# Reshaping a nanobody interface against a Streptomyces CdiI immunity protein

The site on this CdiI immunity protein domain-containing protein from Streptomyces poses a problem of mixed chemistry. Its largely helical surface sets acidic side chains right beside aromatic and aliphatic ones. A binder has to cover the greasy patches without stripping water from carboxylates and leaving them unpartnered.

Target sequence: MDTNGTTPVADLLHWRGELPSLIKDAYAAETPAFLTRAHAAAATSKLLTGRARPDELTDWAQAVEFLEDLDFEAGQVDLLTQFLIEISTPELFEPITVELCRRWHHRLTRPTLPSSLEG

Starting nanobody (VHH): EVQLVESGGGLVQPGGSLRLSCAASGFTVSSSLGSWVRQAPGKGLEWVAVILGRGGSTDYVDSVKGRFTISRDNAKKSLYLQMNSLRAEDTAVYYCARRVRNPSSGGGSELVRGQGTLVTVSS

In silico complex, binder last:
Amino acid sequence: MDTNGTTPVADLLHWRGELPSLIKDAYAAETPAFLTRAHAAAATSKLLTGRARPDELTDWAQAVEFLEDLDFEAGQVDLLTQFLIEISTPELFEPITVELCRRWHHRLTRPTLPSSLEG
Amino acid sequence: EVQLVESGGGLVQPGGSLRLSCAASGFTVSSSLGSWVRQAPGKGLEWVAVILGRGGSTDYVDSVKGRFTISRDNAKKSLYLQMNSLRAEDTAVYYCARRVRNPSSGGGSELVRGQGTLVTVSS
């Protein structure tokens, strides 16, 4: 089972369980974090399917930005940085709503142009 | 309590440069995210630049890409914004912002920003 990586950081990024426990274990582990479009899309999907509240999505995003040595999927730094800031900081951007999450889920799951096609 | 103090603003002609600084004081756990936001007269806040991670992954709003550079000095707990090729539309109060974990609030976090520093770009 390819997704059964069991590091505490991986469990937080995949949101495999309740956030308080996931955060406690991930921060105790202090291992590097690698955020992908798939992680972000799955988090928005959790809200869209009623499995997480808006405040929980914000809590998840804030927990991710506190992870040690956070890095991003190659080619996705701009997208994932913007995602984290908007979701973690609704007081400066916009409230976390189903409509916001629909827009983000679409952006995160939309095929991107390969670099070779752009140039 | 964490305090952020911005400095380096002023009056500059179009095409000019300014370097903004942000000094943090107080002892809290903070995220690896540092940012500059700005508010033009009569407008809402706009994110300008962000730096994330200790290695410094950066991103910018499109209107400043290639002209502004965010950087940090972790030893001095300082955040910087180098602004080159300034334009009239860059006129705004600039704030640095950081998210900090506040142990006394039950493990929650809050966004902290300072009072801001005014940048005026005018002939």

All structures and outcomes here come from computation, and none from experiment. Residues are numbered sequentially along each chain, not by an antibody scheme. Each candidate is made from and compared with the working design, the best one so far.

## Candidate 1: L33S + S57Y

The binder's L33, in CDR1, rests against target E65 and I85, while S57 in CDR2 only grazes target F72 and V77. With both replaced, predicted affinity is about the same, and neither replacement is kept.

Y57 lies against target D71, F72 and V77 and hydrogen-bonds to D71, but S33 hardly reaches the target. A gain at one position may offset a loss at the other.

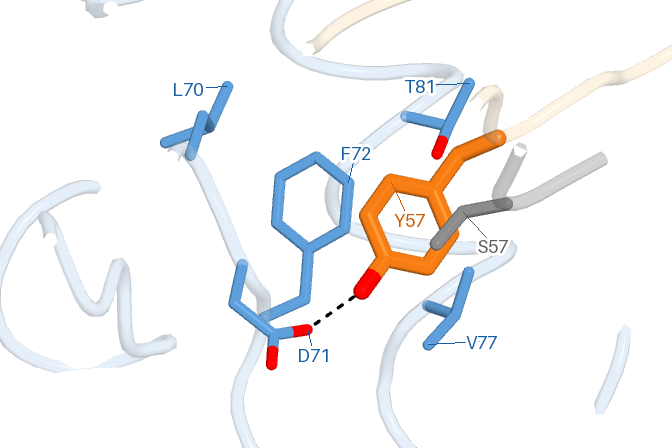
S57Y, with the old side chain in gray, the new one in orange, and target L70, D71, F72, V77 and T81 in blue. In every panel, a dashed line is a polar contact in that particular model; the discussion ignores those that don't recur across predictions.

## Candidate 2: V100I + L111T

In CDR3, V100 brushes target F66 and L111 leans on target L92. Predicted binding is weaker, so the pair is dropped.

T111 forms a hydrogen bond to target E91 but gives up L92, while I100 stays marginal. Lost hydrophobic contact is a plausible cause, though the two replacements are not separated.

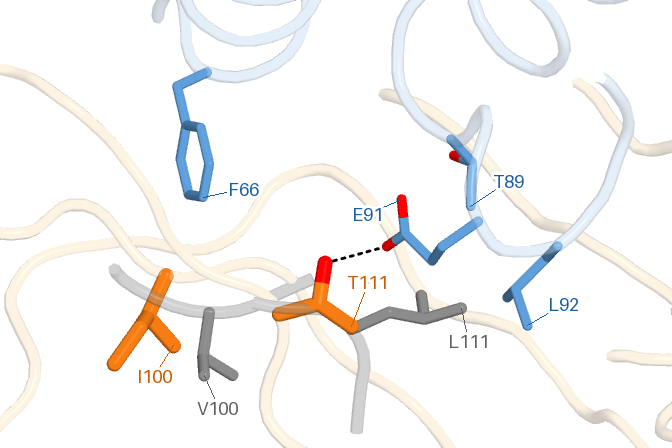
L111T and V100I near target F66, T89, E91 and L92.

## Candidate 3: R99Y

R99 in CDR3 forms salt bridges with target E65 and E91, hydrogen-bonds to T89 and the S88 backbone, and lies along Q62 and F66. With tyrosine here, predicted affinity decreases sharply.

The model finds no reliable placement for this binder. A neutral, rigid ring probably cannot stand in for a flexible cation that reaches between glutamates.

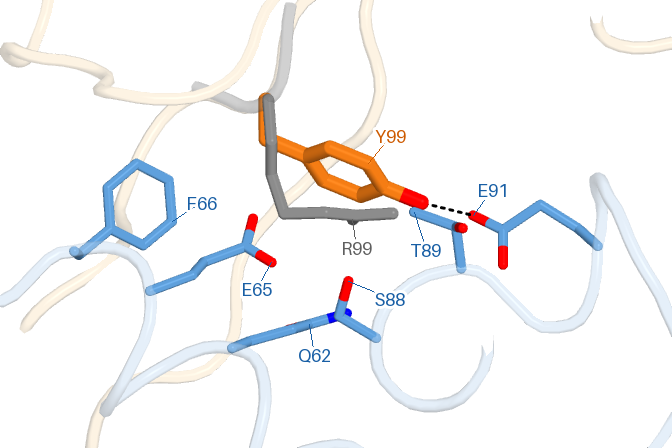
R99Y among target Q62, E65, F66, S88, T89 and E91.

## Candidate 4: L33I + R99H

Binder L33 touches target E65 and I85, and binder R99 pairs with target E65 and E91. This candidate is less likely to bind, by the model.

Its pose is too uncertain for contacts to be read. Histidine is shorter than arginine and mostly uncharged, so lost salt bridges are a reasonable suspicion.

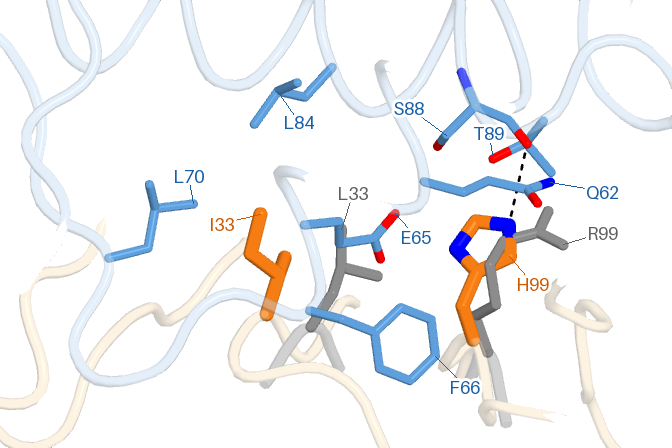
R99H and L33I with target Q62, E65, F66, S88 and T89.

## Candidate 5: R99L + L111Y

Leucine replaces the arginine that bridges target E65 and E91, and tyrosine replaces the leucine on target L92. Predicted binding is much weaker, and the starting sequence remains the working design.

No dependable complex emerges. Leucine offers the glutamates neither charge nor hydrogen bonds, which may be explanation enough, but Y111 could contribute too.

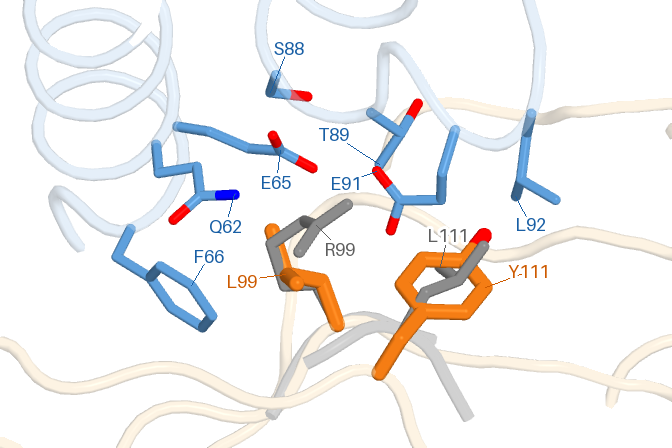
R99L and L111Y beside target E65, F66, E91 and L92.

## Candidate 6: D59Y

The binder's D59, in CDR2, sits against target D78, bringing like charges together. Tyrosine leaves predicted affinity essentially unchanged and is not carried forward.

Y59 contacts target D78, T81 and Q82 and hydrogen-bonds to Q82. These contacts look more favorable and do not explain the flat result.

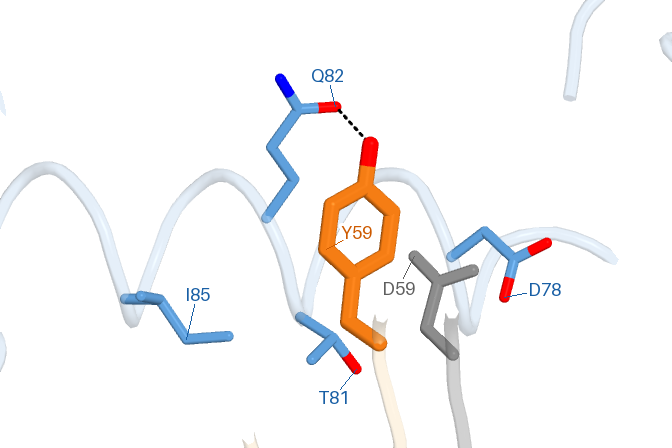
Binder D59Y facing target D78, T81, Q82 and I85.

## Candidate 7: S109L

S109 in CDR3 hydrogen-bonds to target Q62 and touches F66. By the model, the leucine version is about as likely to bind, so serine stays.

L109 contacts the same target residues without the hydrogen bond. Added nonpolar contact may roughly repay the polar loss.

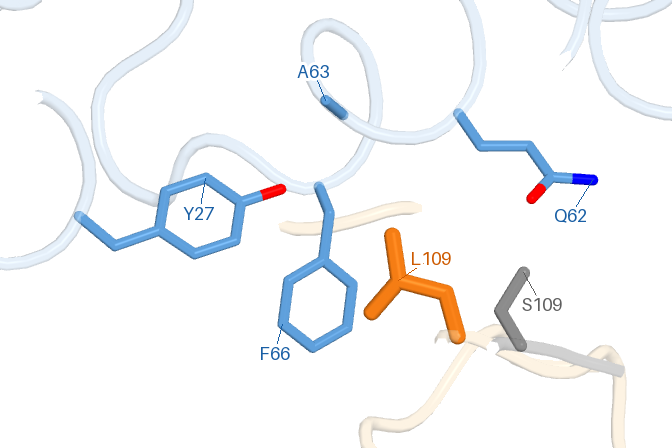
S109L near target Y27, Q62, A63 and F66.

## Candidate 8: G55K + S57Y + R101L + G107F

Neither G55 in CDR2 nor G107 in CDR3 has a lasting contact with the target. Binder S57 skims target F72 and V77, and binder R101 lies against target Y27 and F66, hydrogen-bonding to Y27. Predicted affinity increases, and all four replacements enter the working design.

K55 forms a salt bridge with target D71, and Y57 hydrogen-bonds to that aspartate while covering F72 and V77. In CDR3, L101 stays against both target rings, and F107 reaches target I23 and Y27. The binder probably benefits from partnering an acid and covering more nonpolar surface, but no single replacement can be credited.

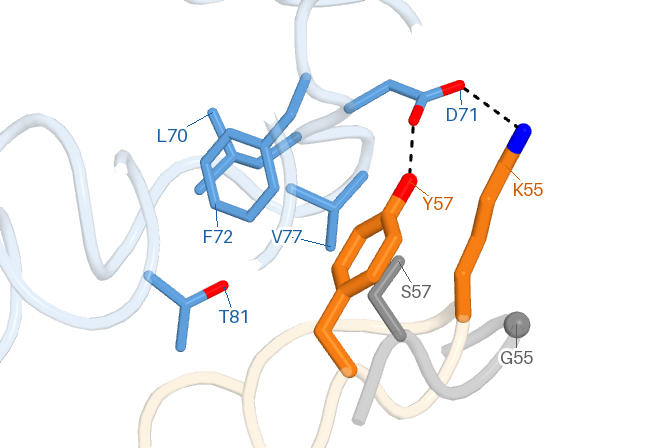
S57Y and G55K with target L70, D71, F72, V77 and T81.

## Candidate 9: S31T + L52N

S31 in CDR1 lightly touches target F66 and E68, and L52 in CDR2 presses on target E65 and F72. The pair makes predicted binding weaker and is set aside.

T31 has no persistent contact, and N52 only grazes target E65 and L84. A smaller, polar side chain at 52 likely fills the space less well, though T31 may share the cost.

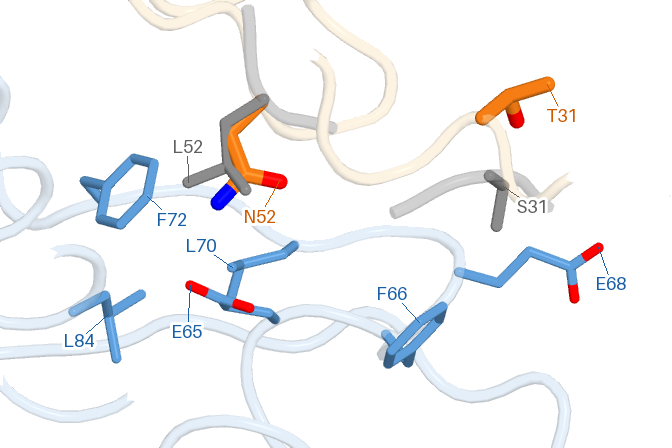
L52N and S31T near target E65, F66, E68, F72 and L84.

## Candidate 10: V50T

V50 in CDR2 rests on target I85. Threonine, similar in shape but bearing a hydroxyl, makes the binder far more likely to bind, by the model, and joins the working design.

T50 still touches I85. Nearby, binder L33 gains target T89 and binder L52 gains I85. Binder R99 loses its packing against target E65 and its hydrogen bond to T89, and binder L101 leaves target Y27. The interface may settle differently, but these exchanges do not explain so large a gain.

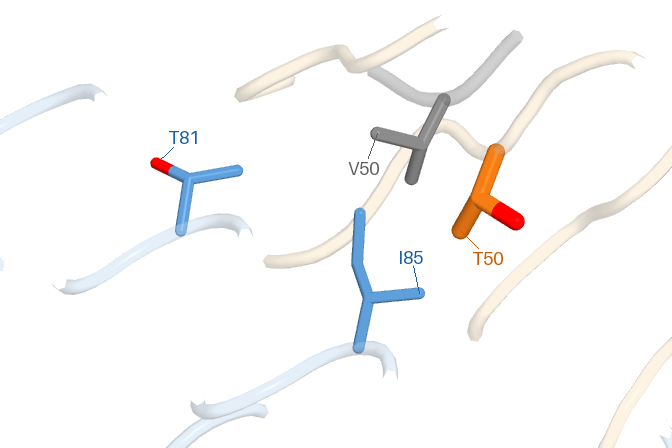
V50T beside target T81 and I85.

## Candidate 11: L33H + L52T + T58W + R99N

Binder L33 now contacts target E65 and T89, binder L52 covers target L84 and I85, and binder T58 just reaches target T81. R99 engages target Q62, E91 and the S88 backbone. A large decrease in predicted affinity rules this set out.

H33 and T52 both hydrogen-bond to target E65, and W58 remains peripheral. N99 keeps only faint contacts and no salt bridge. The new hydrogen bonds apparently cannot make up for the lost charge pairing and hydrophobic bulk.

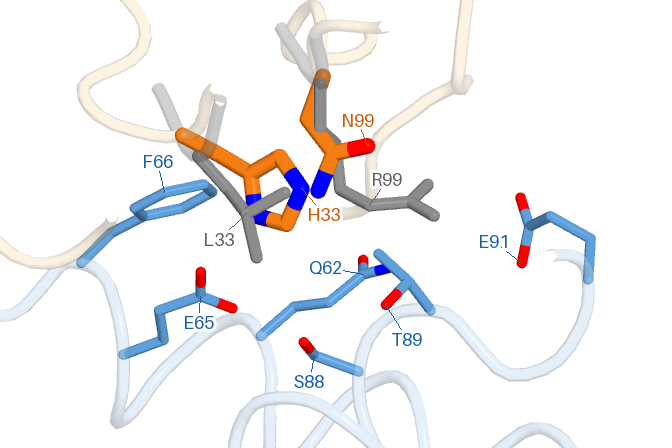
R99N and L33H among target Q62, E65, F66, T89 and E91.

## Candidate 12: L33Y

This replacement puts an aromatic ring where binder L33 meets target E65 and T89. Predicted binding is weaker, and leucine is retained.

Y33 keeps E65 but loses T89. The ring may be too large to fit this spot well.

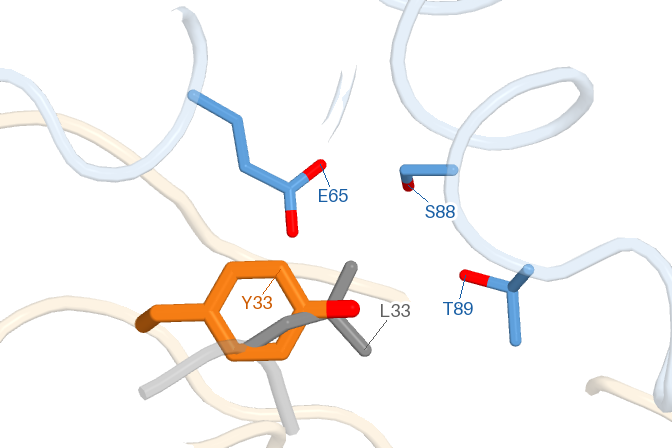
L33Y next to target E65, S88 and T89.

## Candidate 13: L52G

Glycine removes the CDR2 side chain that covers target L84 and I85. The model makes this candidate far less likely to bind.

G52 holds no contact, the pose shifts, and binder L33 comes away from target T89. This lone replacement suggests that L52 both buries nonpolar surface and helps seat the binder, although glycine's flexibility may also matter.

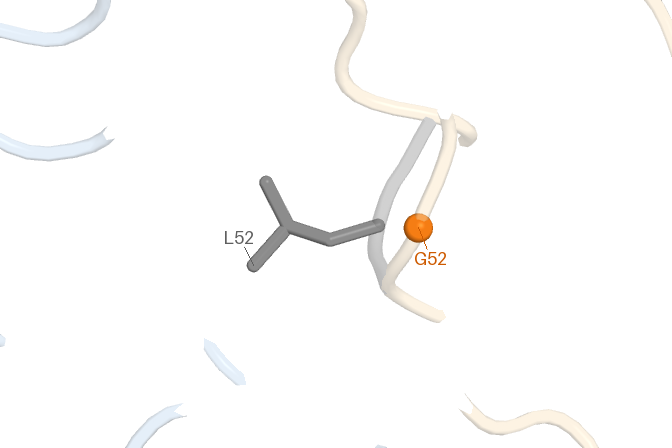
L52G, with the old binder laid onto the new pose and no target residue close enough to draw.

## Candidate 14: S31M + L52N + Y57F + G108Q

Binder S31 and G108 brush target F66 and Q62, respectively, and L52 sits on target L84 and I85. Y57 covers target F72 and V77 and hydrogen-bonds to D71 and the L70 backbone. Predicted affinity decreases steeply, and nothing is kept.

F57 preserves the ring contacts but has no hydroxyl for the hydrogen bonds. N52 leaves the hydrophobic patch, M31 stays marginal, and Q108 finds no stable partner. The losses at 52 and 57 are the likeliest causes, in unknown proportion.

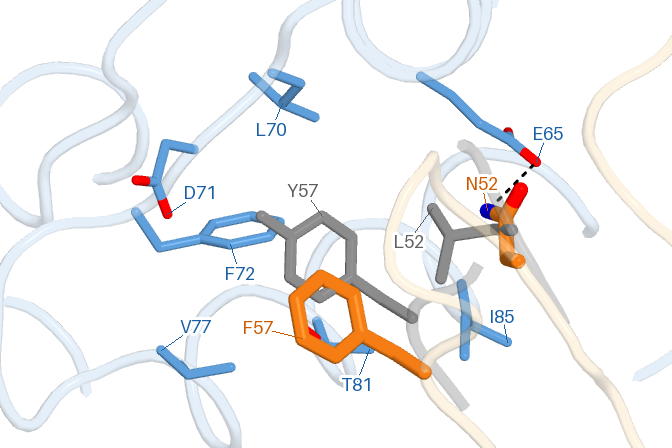
Y57F and L52N with target E65, L70, D71, F72, V77 and I85.

## Candidate 15: L33I

Binder L33, against target E65 and T89, becomes its beta-branched isomer. Predicted binding is about as strong as before, so the working design keeps leucine.

I33 retains E65 and loses T89, while binder S32 gains a hydrogen bond to the target E65 backbone. Similar size appears to be tolerated, which points to R99H as the likelier problem in candidate 4.

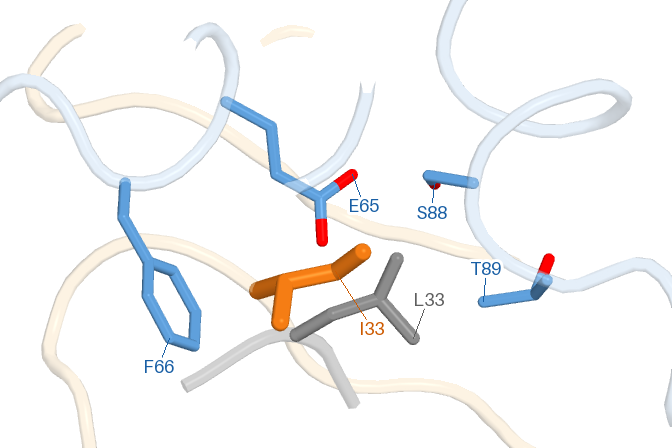
L33I near target E65, F66, S88 and T89.

## Candidate 16: R54Y + Y57I + R99H + L101W

In CDR2, R54 touches target E68, and Y57 hydrogen-bonds to target L70 and D71 while covering F72 and V77. In CDR3, R99 engages target Q62, S88 and E91, and L101 rests on target F66. Together the replacements give much weaker predicted binding and are discarded.

Y54 contacts target E68 and D69, and W101 reaches target I23 and Y27. H99 hydrogen-bonds to target E65 but lacks the E91 salt bridge, and I57 keeps only nonpolar contacts. The added packing seems a poor substitute for the polar interactions lost.

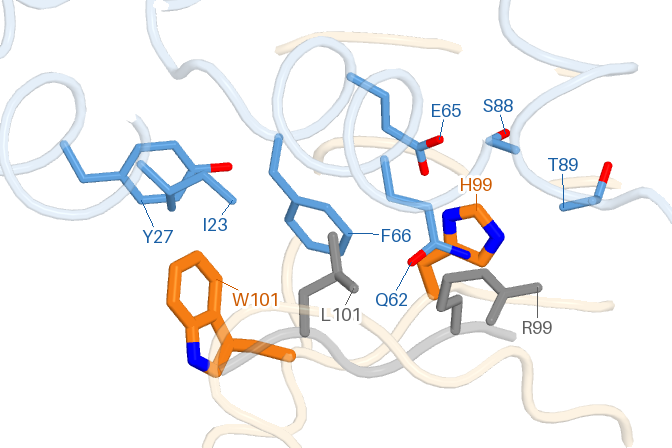
R99H and L101W among target I23, Y27, E65, F66, S88 and T89.

## Candidate 17: R54F + V100I

Binder R54 lies against target E68, without a salt bridge in the working design, and binder V100 has no regular target contact. Predicted affinity increases, and both replacements are kept.

F54 also lies against E68, and I100 stays off the target, so the contacts do not explain the gain. Better shape fit or loop support is possible, and neither replacement is tested alone.

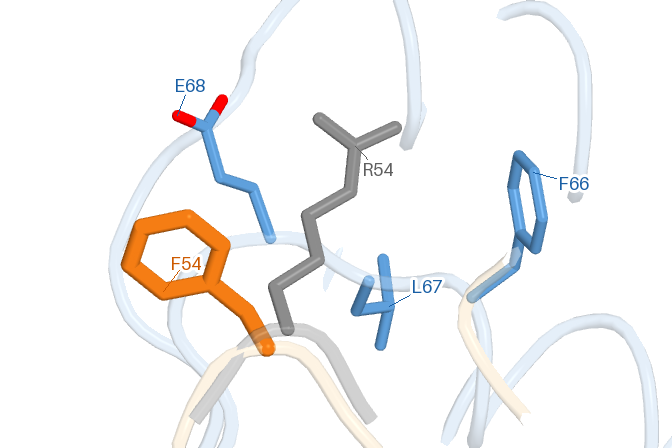
R54F beside target F66, L67 and E68.

## The resulting design: V50T + R54F + G55K + S57Y + V100I + R101L + G107F

Candidate 17 is the best overall. Its predicted binding is much stronger than that of the starting nanobody, and its interface is modelled with confidence.

Final sequence: EVQLVESGGGLVQPGGSLRLSCAASGFTVSSSLGSWVRQAPGKGLEWVATILGFKGYTDYVDSVKGRFTISRDNAKKSLYLQMNSLRAEDTAVYYCARRILNPSSGFGSELVRGQGTLVTVSS

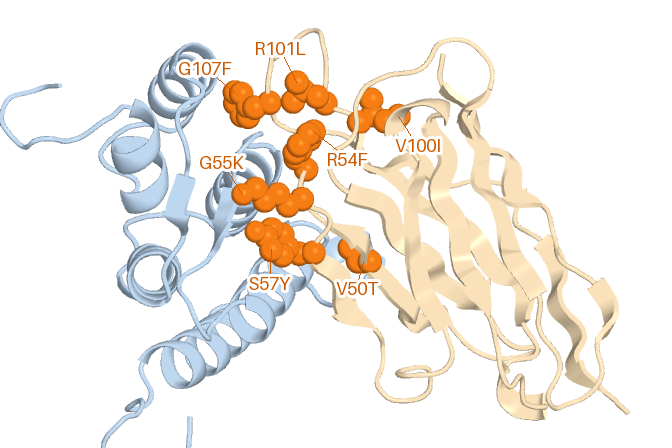
The whole final complex, with the target in pale blue, the binder in pale orange, and side chains that differ from the start as orange spheres.

## What this target wants from a binder

The predictions favor arginine at binder position 99, where a long cation pairs with target E65 and E91 and hydrogen-bonds to the S88 backbone. They also favor leucine at 52, over target L84 and I85. Every candidate that replaces either residue has weaker predicted binding, and each position is supported by a single replacement. Beside them, the model prefers threonine to valine at 50, against target I85, and a medium aliphatic side chain at 33.

Around this core, the predictions favor a set that arrives together: K55 near target D69 and D71, Y57 with its ring on target F72 and V77 and hydrogen bonds to L70 and D71, L101 on target F66, and F107 on target I23. F54 and I100 are likewise favored only as a pair. Binder L111 and framework V37 and W47 supply nonpolar cover for target L92 and F93.

The predictions argue against removing the charge at 99, making 52 small or polar, or putting tyrosine at 33. Less certainly, they disfavor losing the Y57 hydroxyl or making 111 polar. Extra contacts alone, as with tyrosine at binder position 59, need not raise predicted affinity.